# Mutations in a minibinder designed against RNA pyrophosphohydrolase

The target was RNA pyrophosphohydrolase from a Rhodospirillaceae bacterium.

Target sequence: MVTDLYRSGVGIMLLNTERRILMGKRIGVESRAWQMPQGGIDECEDPQSAAVRELLEEVGTDKIEILGVSKSWLRYDLPGNMAATSWNGKYKGQRQKWFAMMFTGLDSDINLYTSEHPEFEEWAWMEPEKCLQEIIDFKKLLYRSVFKEFAKFLSS

Starting binder sequence: MRRRRRAREYRRRVLEFAQEFLEALLSLRDDPAGSEARIEAVSEQIPDDDLRFAALEVAYARLEEQ

The predicted pose of the binder on its target:
């Protein structure tokens, strides 16, 4: 994969039948700690394969149906000085293809510790407004873009 | 069992690197060159992008809690 100024990744908006979104609480953070599953795209890996792999690794299940994918790469920047120095200025942030998915399993299928690199220590189904309250500030614009892109899967 | 031990070790590494990033970030305003050098040095110790990104994001979240 060719890297420009953004690390290439995927994000997953996993919905249950009540149109609530799966959020995980990140290990080691007390406030604004919740986020949707996400991760990097491996070399020679297409974005859809990466999304399913990341879901399996972080949430422990692949019992899903893909509803849609974002038309473009959605981006967020790391806060200024962190971006400037973290990879000799190589990355400003991440660019991500987002996947809307419907969960077709049971809550008991969710297992946060199926990999050696767990991201989450808790999980919950949340309404979109709560997701925006619980995400770290520098990802709020990204989350608004995701929810706008996938509004047809969230509308009542 | 083995997965739980490795998961705990991974969490420890994320938190340890996050603390190093946080300490560097706390001095950025008063010593920008020194802070930047420390951030680069910490970054070079981290073996993969996922761990590095996780640690940086934890550090930023904790900085906001300050």
């Amino acid at each position: 994969m060719v890297t420009d100024l953004y690390r290439s990744g995927v994000g997953i908006m996993l919905l249950n039948t009540e149109r609530r979104i799966l959020m995980g609480k990140r290990i080691g953070v007390e406030s604004r700690a919740w986020q949707m599953p996400q991760g990097g795209i491996d070399e020679c890996e297409d974005p859809q394969s990466a999304a399913v792999r990341e879901l399996l690794e972080e949430v422990g299940t692949d019992k899903i149906e893909i509803l849609g994918v974002s038309k473009s790469w959605l981006r967020y920047d790391l806060p200024g000085n962190m971006a400037a120095t973290s990879w000799n200025g190589k990355y400003k942030g991440q660019r991500q293809k987002w996947f809307a998915m419907m969960f077709t399993g049971l809550d008991s299928d969710i297992n946060l510790y199926t990999s050696e690199h767990p991201e989450f220590e808790e999980w919950a189904w949340m309404e979109p407004e709560k997701c925006l309250q619980e995400i770290i500030d520098f990802k709020k614009l990204l989350y608004r873009s995701v929810f706008k892109e996938f509004a047809k899967f969230l509308s009542s | 069992m083995r997965r739980r031990r490795r998961a705990r070790e991974y969490r420890r590494r994320v938190l340890e690197f996050a603390q190093e990033f946080l300490e560097a970030l706390l001095s950025l305003r008063d010593d920008p060159a020194g802070s930047e050098a420390r951030i680069e040095a910490v970054s070079e110790q981290i073996p993969d992008d996922d761990l590095r990104f996780a640690a940086l994001e934890v550090a930023y979240a904790r900085l906001e809690e300050q």

All structures and binding outcomes described here were predicted computationally, and none was measured in an assay.

## Polar contacts of helices 1 and 3

The first design, R6I in helix 1 of the binder, left predicted binding about the same. R6 had lain against target E116 and formed a salt bridge with it. Isoleucine kept the contact without the charge pairing, while binder L15 and L28 gained contacts with target I27 and M82, respectively. The salt bridge therefore appeared dispensable, as ion pairs exposed to water often are. The starting sequence remained the parent, meaning the best design so far and the basis for the next mutation.

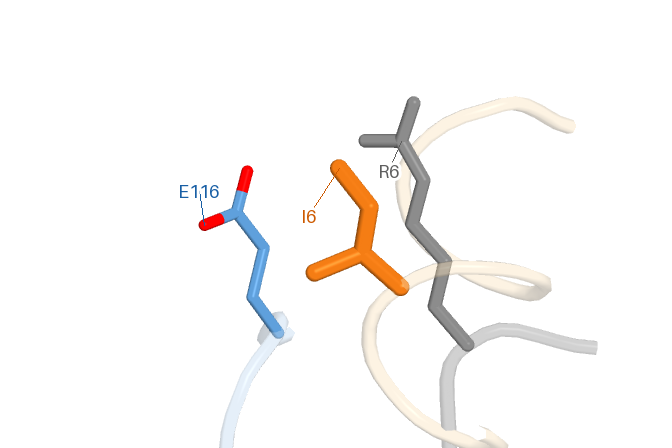
Binder mutation R6I beside target E116, with the old side chain in gray, the new one in orange and the target residue in blue. In every panel, a dashed line is a polar contact in that particular model; the discussion ignores those that don't recur across predictions.

R62T, in helix 3, weakened predicted binding and was not kept. The arginine had made a hydrogen bond to the backbone of target G28, whereas the threonine could not be placed reliably. A short, branched side chain probably cannot reach that loop as arginine does, although no dependable structure was available to support this inference.

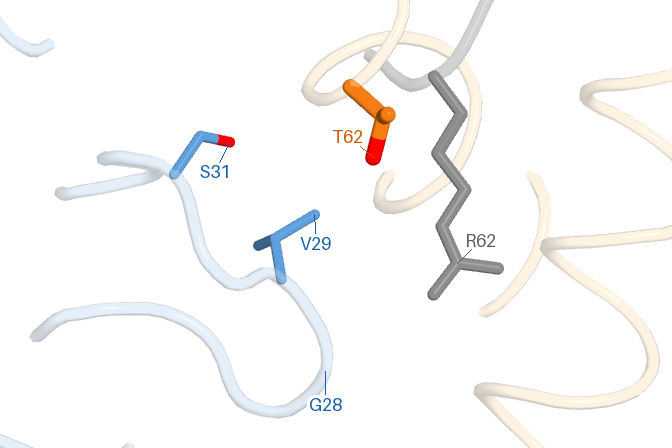
Binder mutation R62T with target G28, V29 and S31.

With Y10N in helix 1, predicted affinity was essentially unchanged, and the parent was retained. The tyrosine had rested against target H117. Asparagine preserved that contact and added a hydrogen bond to the histidine. Elsewhere, binder E64 formed a salt bridge with target R32, and binder E65 met target E30. The added polar interactions brought no net benefit, perhaps because such groups must give up bonds to water in order to pair.

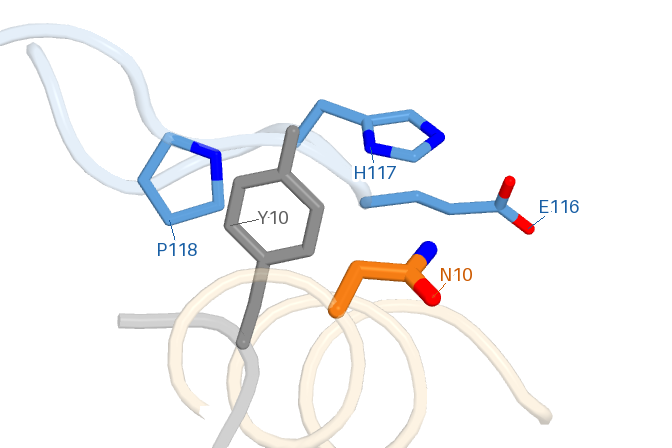
Binder mutation Y10N alongside target E116, H117 and P118.

Predicted affinity decreased sharply with E57R in helix 3, and the mutation was discarded. In the parent, E57 formed salt bridges with target R26 and K139, hydrogen-bonded to target Y76 and touched target F138. The position of the arginine was too uncertain to assign contacts. The likely explanation was that the mutation brought a long, positively charged side chain to a site already lined by positive charges, turning attraction into repulsion.

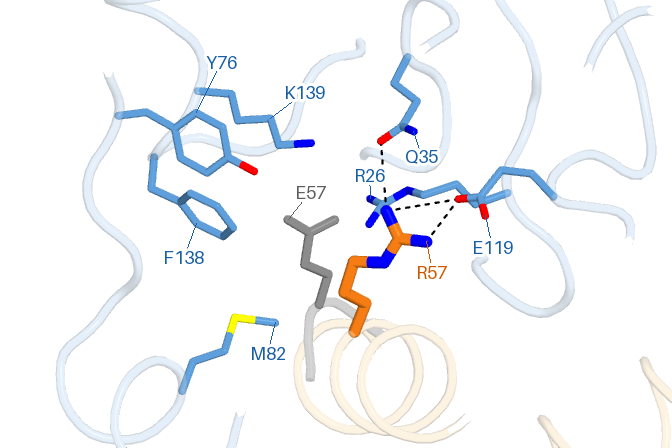
Binder mutation E57R among target R26, Y76, F138 and K139.

## The interface rim and the adjoining face of helix 3

E36Q, in helix 2, had no appreciable effect on predicted binding and was not carried forward. The glutamate had no consistent contact with the target, and the glutamine only grazed target N81. Other contacts shifted in both directions: binder E64 paired with target R32, for example, while binder E65 lost a hydrogen bond to target S31. Position 36 seemed too peripheral for its charge to matter.

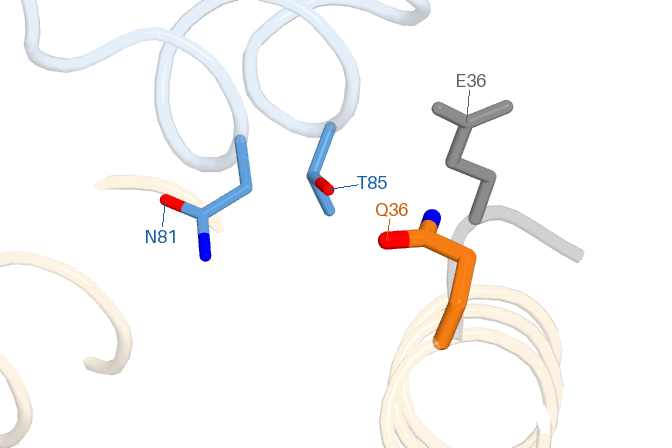
Binder mutation E36Q with target N81 and T85.

The L56S design, altered in helix 3, was about level with the parent in predicted affinity and did not replace it. Leucine had made hydrophobic contacts with target L78 and W87. Serine instead lay against target T85, hydrogen-bonding to its backbone and side chain. Binder F21, D49 and F53 gained contacts with target T85, W87 and M82, respectively, while F53 drew away from target R7 and Q94. The new arrangement apparently made up for the lost leucine contacts without improving on them.

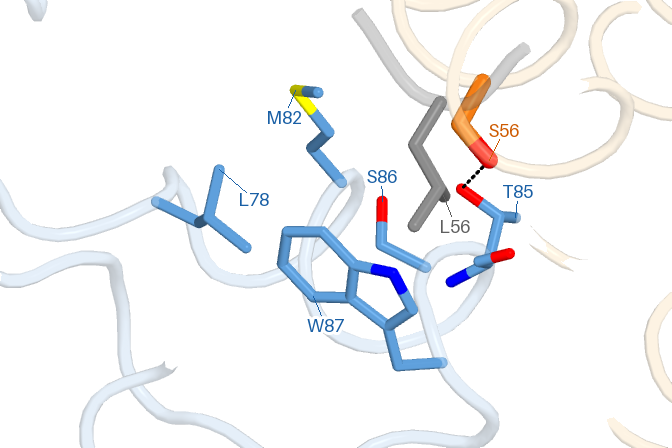
Binder mutation L56S near target L78, T85 and W87.

L28F, in helix 1, also left predicted binding much as it was, so leucine was kept. L28 had made no persistent contact with the target, whereas the larger phenylalanine reached target M82. Binder E64 gained a salt bridge with target R32 and a contact with target D137. Aromatic rings generally pair well with methionine, but this contact may have been too exposed to contribute much.

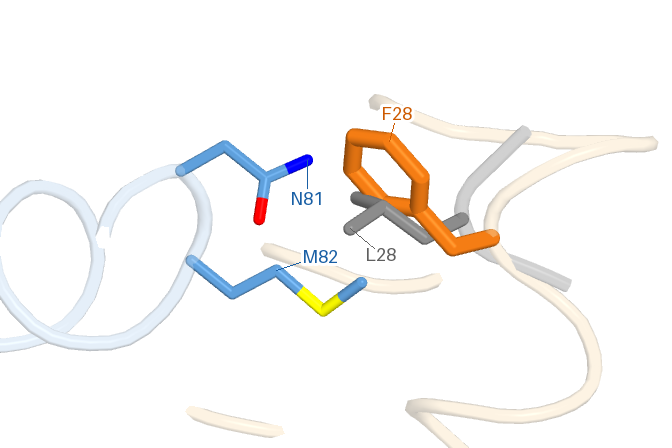
Binder mutation L28F with target N81 and M82.

Predicted affinity held steady with D49M, near the start of helix 3, and the parent was unchanged. The aspartate had only brushed target R7 and Y91, while methionine settled against both. Its flexible, nonpolar chain suits an aromatic ring and the aliphatic part of an arginine. Any benefit may have been cancelled by the removal of a negative charge near target R7.

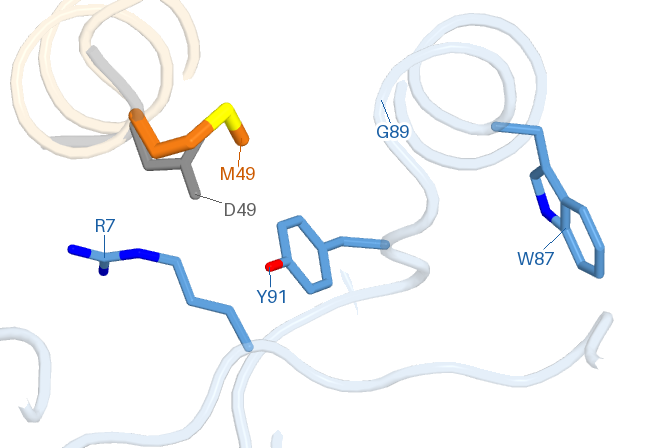
Binder mutation D49M near target R7, W87, G89 and Y91.

E57M produced little change in predicted binding and was not adopted. Methionine gave up the glutamate's salt bridges to target R26 and K139 and its hydrogen bond to target Y76, and lay instead against target R26, M82 and F138. Binder D49, F53 and L56 picked up contacts with target W87, M82 and T85, respectively, while binder D50 and F53 lost their hold on target R7. A negative charge at position 57 was thus not required. By comparison, E57R probably suffered more from the charge or bulk it introduced than from the salt bridges it removed.

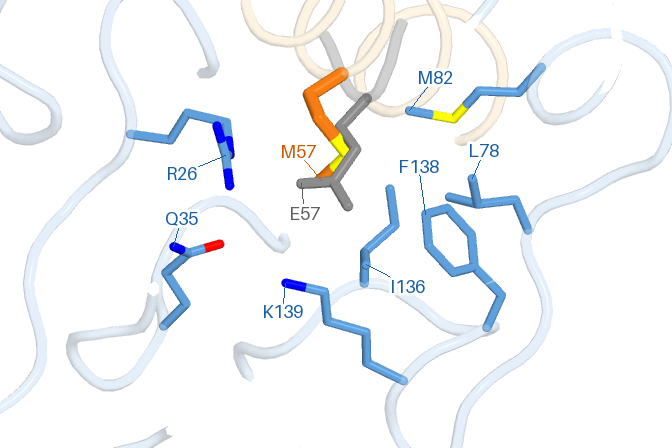
Binder mutation E57M among target R26, M82, F138 and K139.

With L25F in helix 1, predicted binding was comparable to that of the parent, which again stayed in place. The leucine had no stable partner on the target, and phenylalanine extended to target M82. Binder L15 also met target I27, and binder I39 and L56 met target S86. As at position 28, reaching this methionine added contact without a discernible advantage.

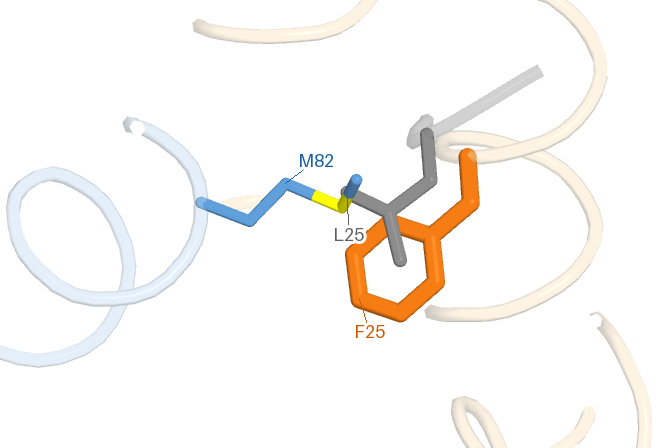
Binder mutation L25F beside target M82.

## The middle of helix 3 and its surroundings

F53W, in helix 3, strengthened predicted binding and became the new parent. The phenylalanine had occupied a pocket formed by target R7, L78, W87, G93 and Q94. Tryptophan kept these contacts, extended to target Y91 and formed a hydrogen bond with target Y76. Binder D49 also gained a salt bridge with target R7 and binder E64 touched target I136, although binder E57 lost contact with target F138. The indole probably suited the pocket because it filled more space and offered a ring NH, a hydrogen-bond donor that phenylalanine lacks.

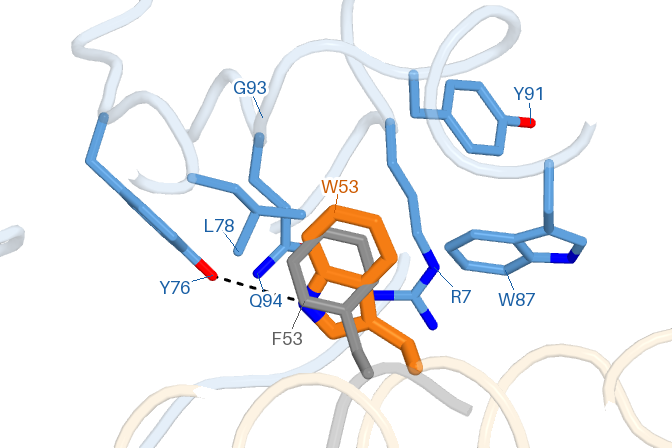
Binder mutation F53W among target R7, Y76, L78, W87, Y91, G93 and Q94.

Adding V58I to the F53W parent increased predicted affinity, and both mutations were carried forward. Valine and isoleucine at this helix 3 position each lay against target V29, and no contacts were gained or lost elsewhere. The contacts alone therefore did not explain the result. Isoleucine keeps the branched, hydrophobic character of valine with an extra carbon, which may have allowed a closer fit to the same partner.

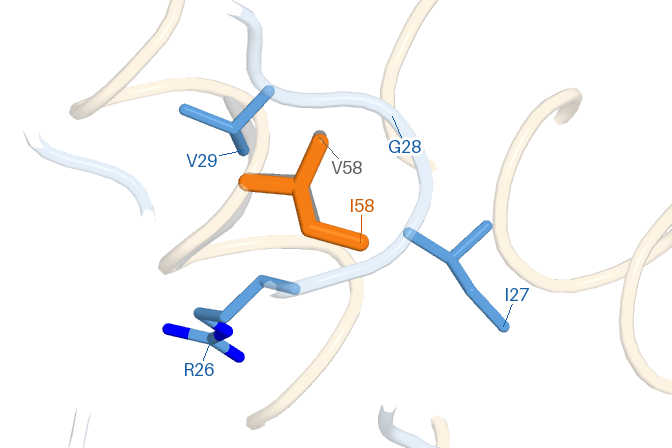
Binder mutation V58I alongside target R26, I27, G28 and V29.

L28F, now made in the F53W/V58I parent, gave no clear change in predicted binding and was set aside. In this background the leucine already touched target M82, and phenylalanine did the same, while binder E65 gained a hydrogen bond to target S31. The matching outcome in two backgrounds suggested that extra bulk at position 28 was tolerated but of little use.

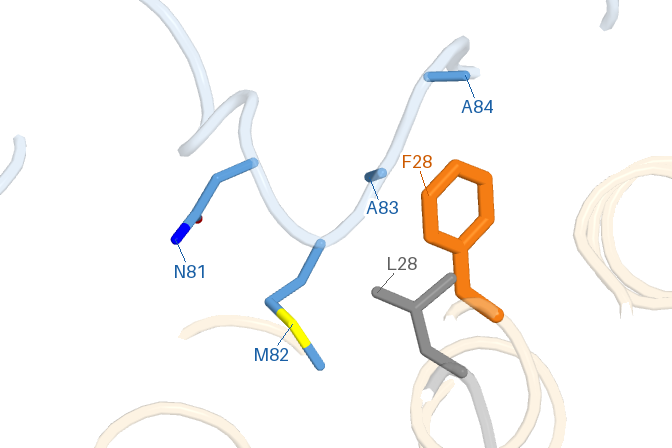
Binder mutation L28F with target N81, M82, A83 and A84.

Predicted binding became weaker with W53V, so the tryptophan was retained. Valine touched only target W87 and Q94, giving up the contacts with target R7, Y76, L78, Y91 and G93, including the hydrogen bond to Y76. Nearby, binder I39, L56 and E57 gained contacts with target T85, M82 and F138, respectively, but these evidently did not compensate. Together with F53W, the result suggested that the pocket favored a large aromatic side chain. Neither design separated the effect of size from that of the hydrogen bond.

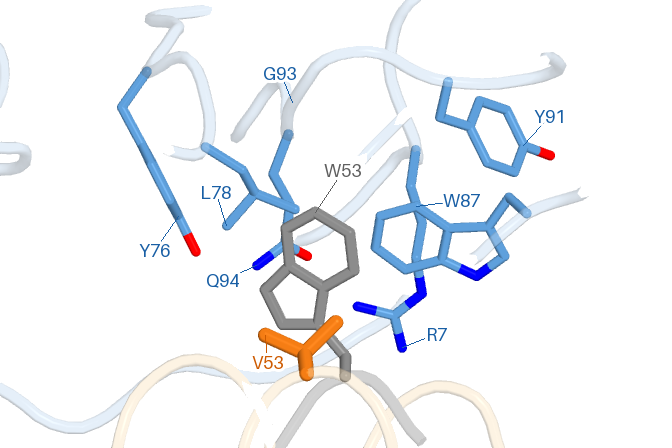
Binder mutation W53V among target R7, Y76, L78, W87, Y91, G93 and Q94.

Y60F, in helix 3, was neutral for predicted affinity and was not kept. The tyrosine had contacted target L78, P79, M82 and F138. Phenylalanine kept a similar set of partners, exchanging target M82 for W87, while binder R52 lost its own contact with that tryptophan. The hydroxyl group appeared to matter little against this largely nonpolar patch.

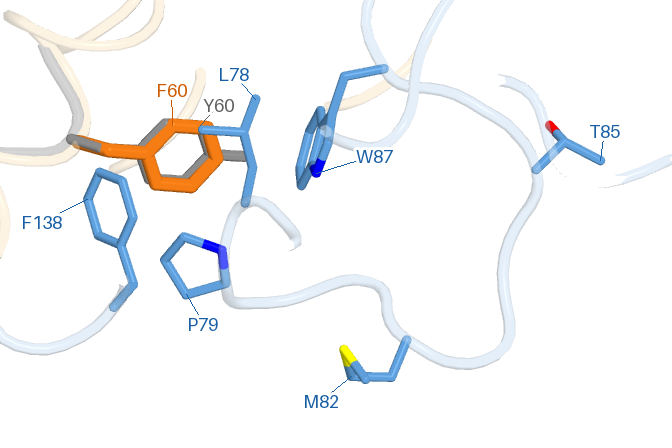
Binder mutation Y60F near target L78, P79, M82, W87 and F138.

Predicted affinity increased with A54Q in helix 3, and the mutation was added to the parent. Alanine had scarcely reached target R26 and E119. The longer glutamine hydrogen-bonded to the backbone of target P118 and lay against target E119. Binder Y10 also gained a contact with target P118, while binder E57 lost its salt bridge to target R26. The neutral amide plausibly spanned a gap to this acidic loop, offering a hydrogen-bond donor without charge repulsion.

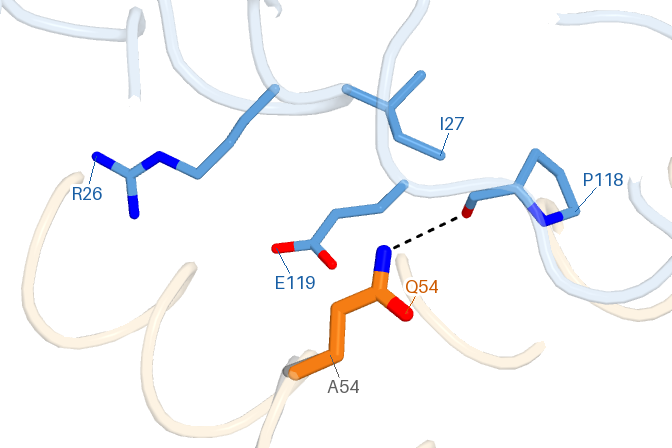
Binder mutation A54Q with target R26, I27, P118 and E119.

## The interface as a whole

The best design was F53W/A54Q/V58I. Its predicted binding was far stronger than that of the starting binder, and its interface was modelled with confidence.

Final binder sequence: MRRRRRAREYRRRVLEFAQEFLEALLSLRDDPAGSEARIEAVSEQIPDDDLRWQALEIAYARLEEQ

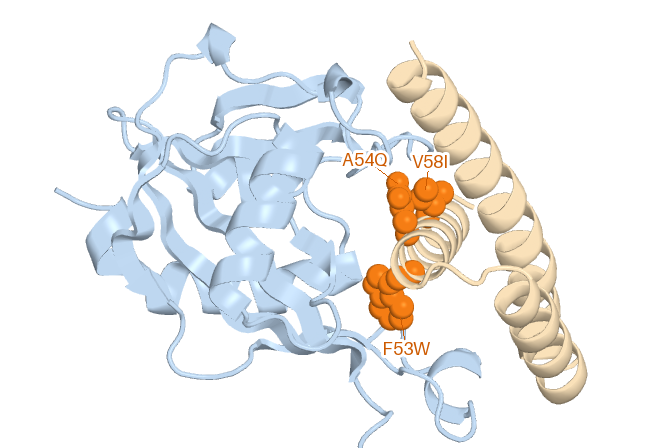
The final complex, with the target in pale blue, the binder in pale orange and the side chains changed by F53W/A54Q/V58I as orange spheres.

The predictions favored a binder anchored by the middle of helix 3, where all the retained mutations lay. Binder position 53 did best with tryptophan, which filled the pocket lined by target R7, L78, Y91, G93 and Q94 and hydrogen-bonded to target Y76. Position 54 benefited from glutamine, a polar side chain long enough to reach the backbone of target P118. Position 58 did better with isoleucine than with valine against target V29.

Around this anchor, the predictions favored keeping binder R62, which reached the backbone of target G28. They accepted glutamate or methionine at binder position 57, and tyrosine or phenylalanine at position 60. The substitutions tried at binder positions 6, 10, 25, 28, 36, 49 and 56 made little difference, even when they added contacts. The changes to avoid, by these predictions, were a small side chain at position 53, a short replacement for the arginine at position 62 and, above all, a positively charged residue such as arginine at position 57, facing target R26 and K139.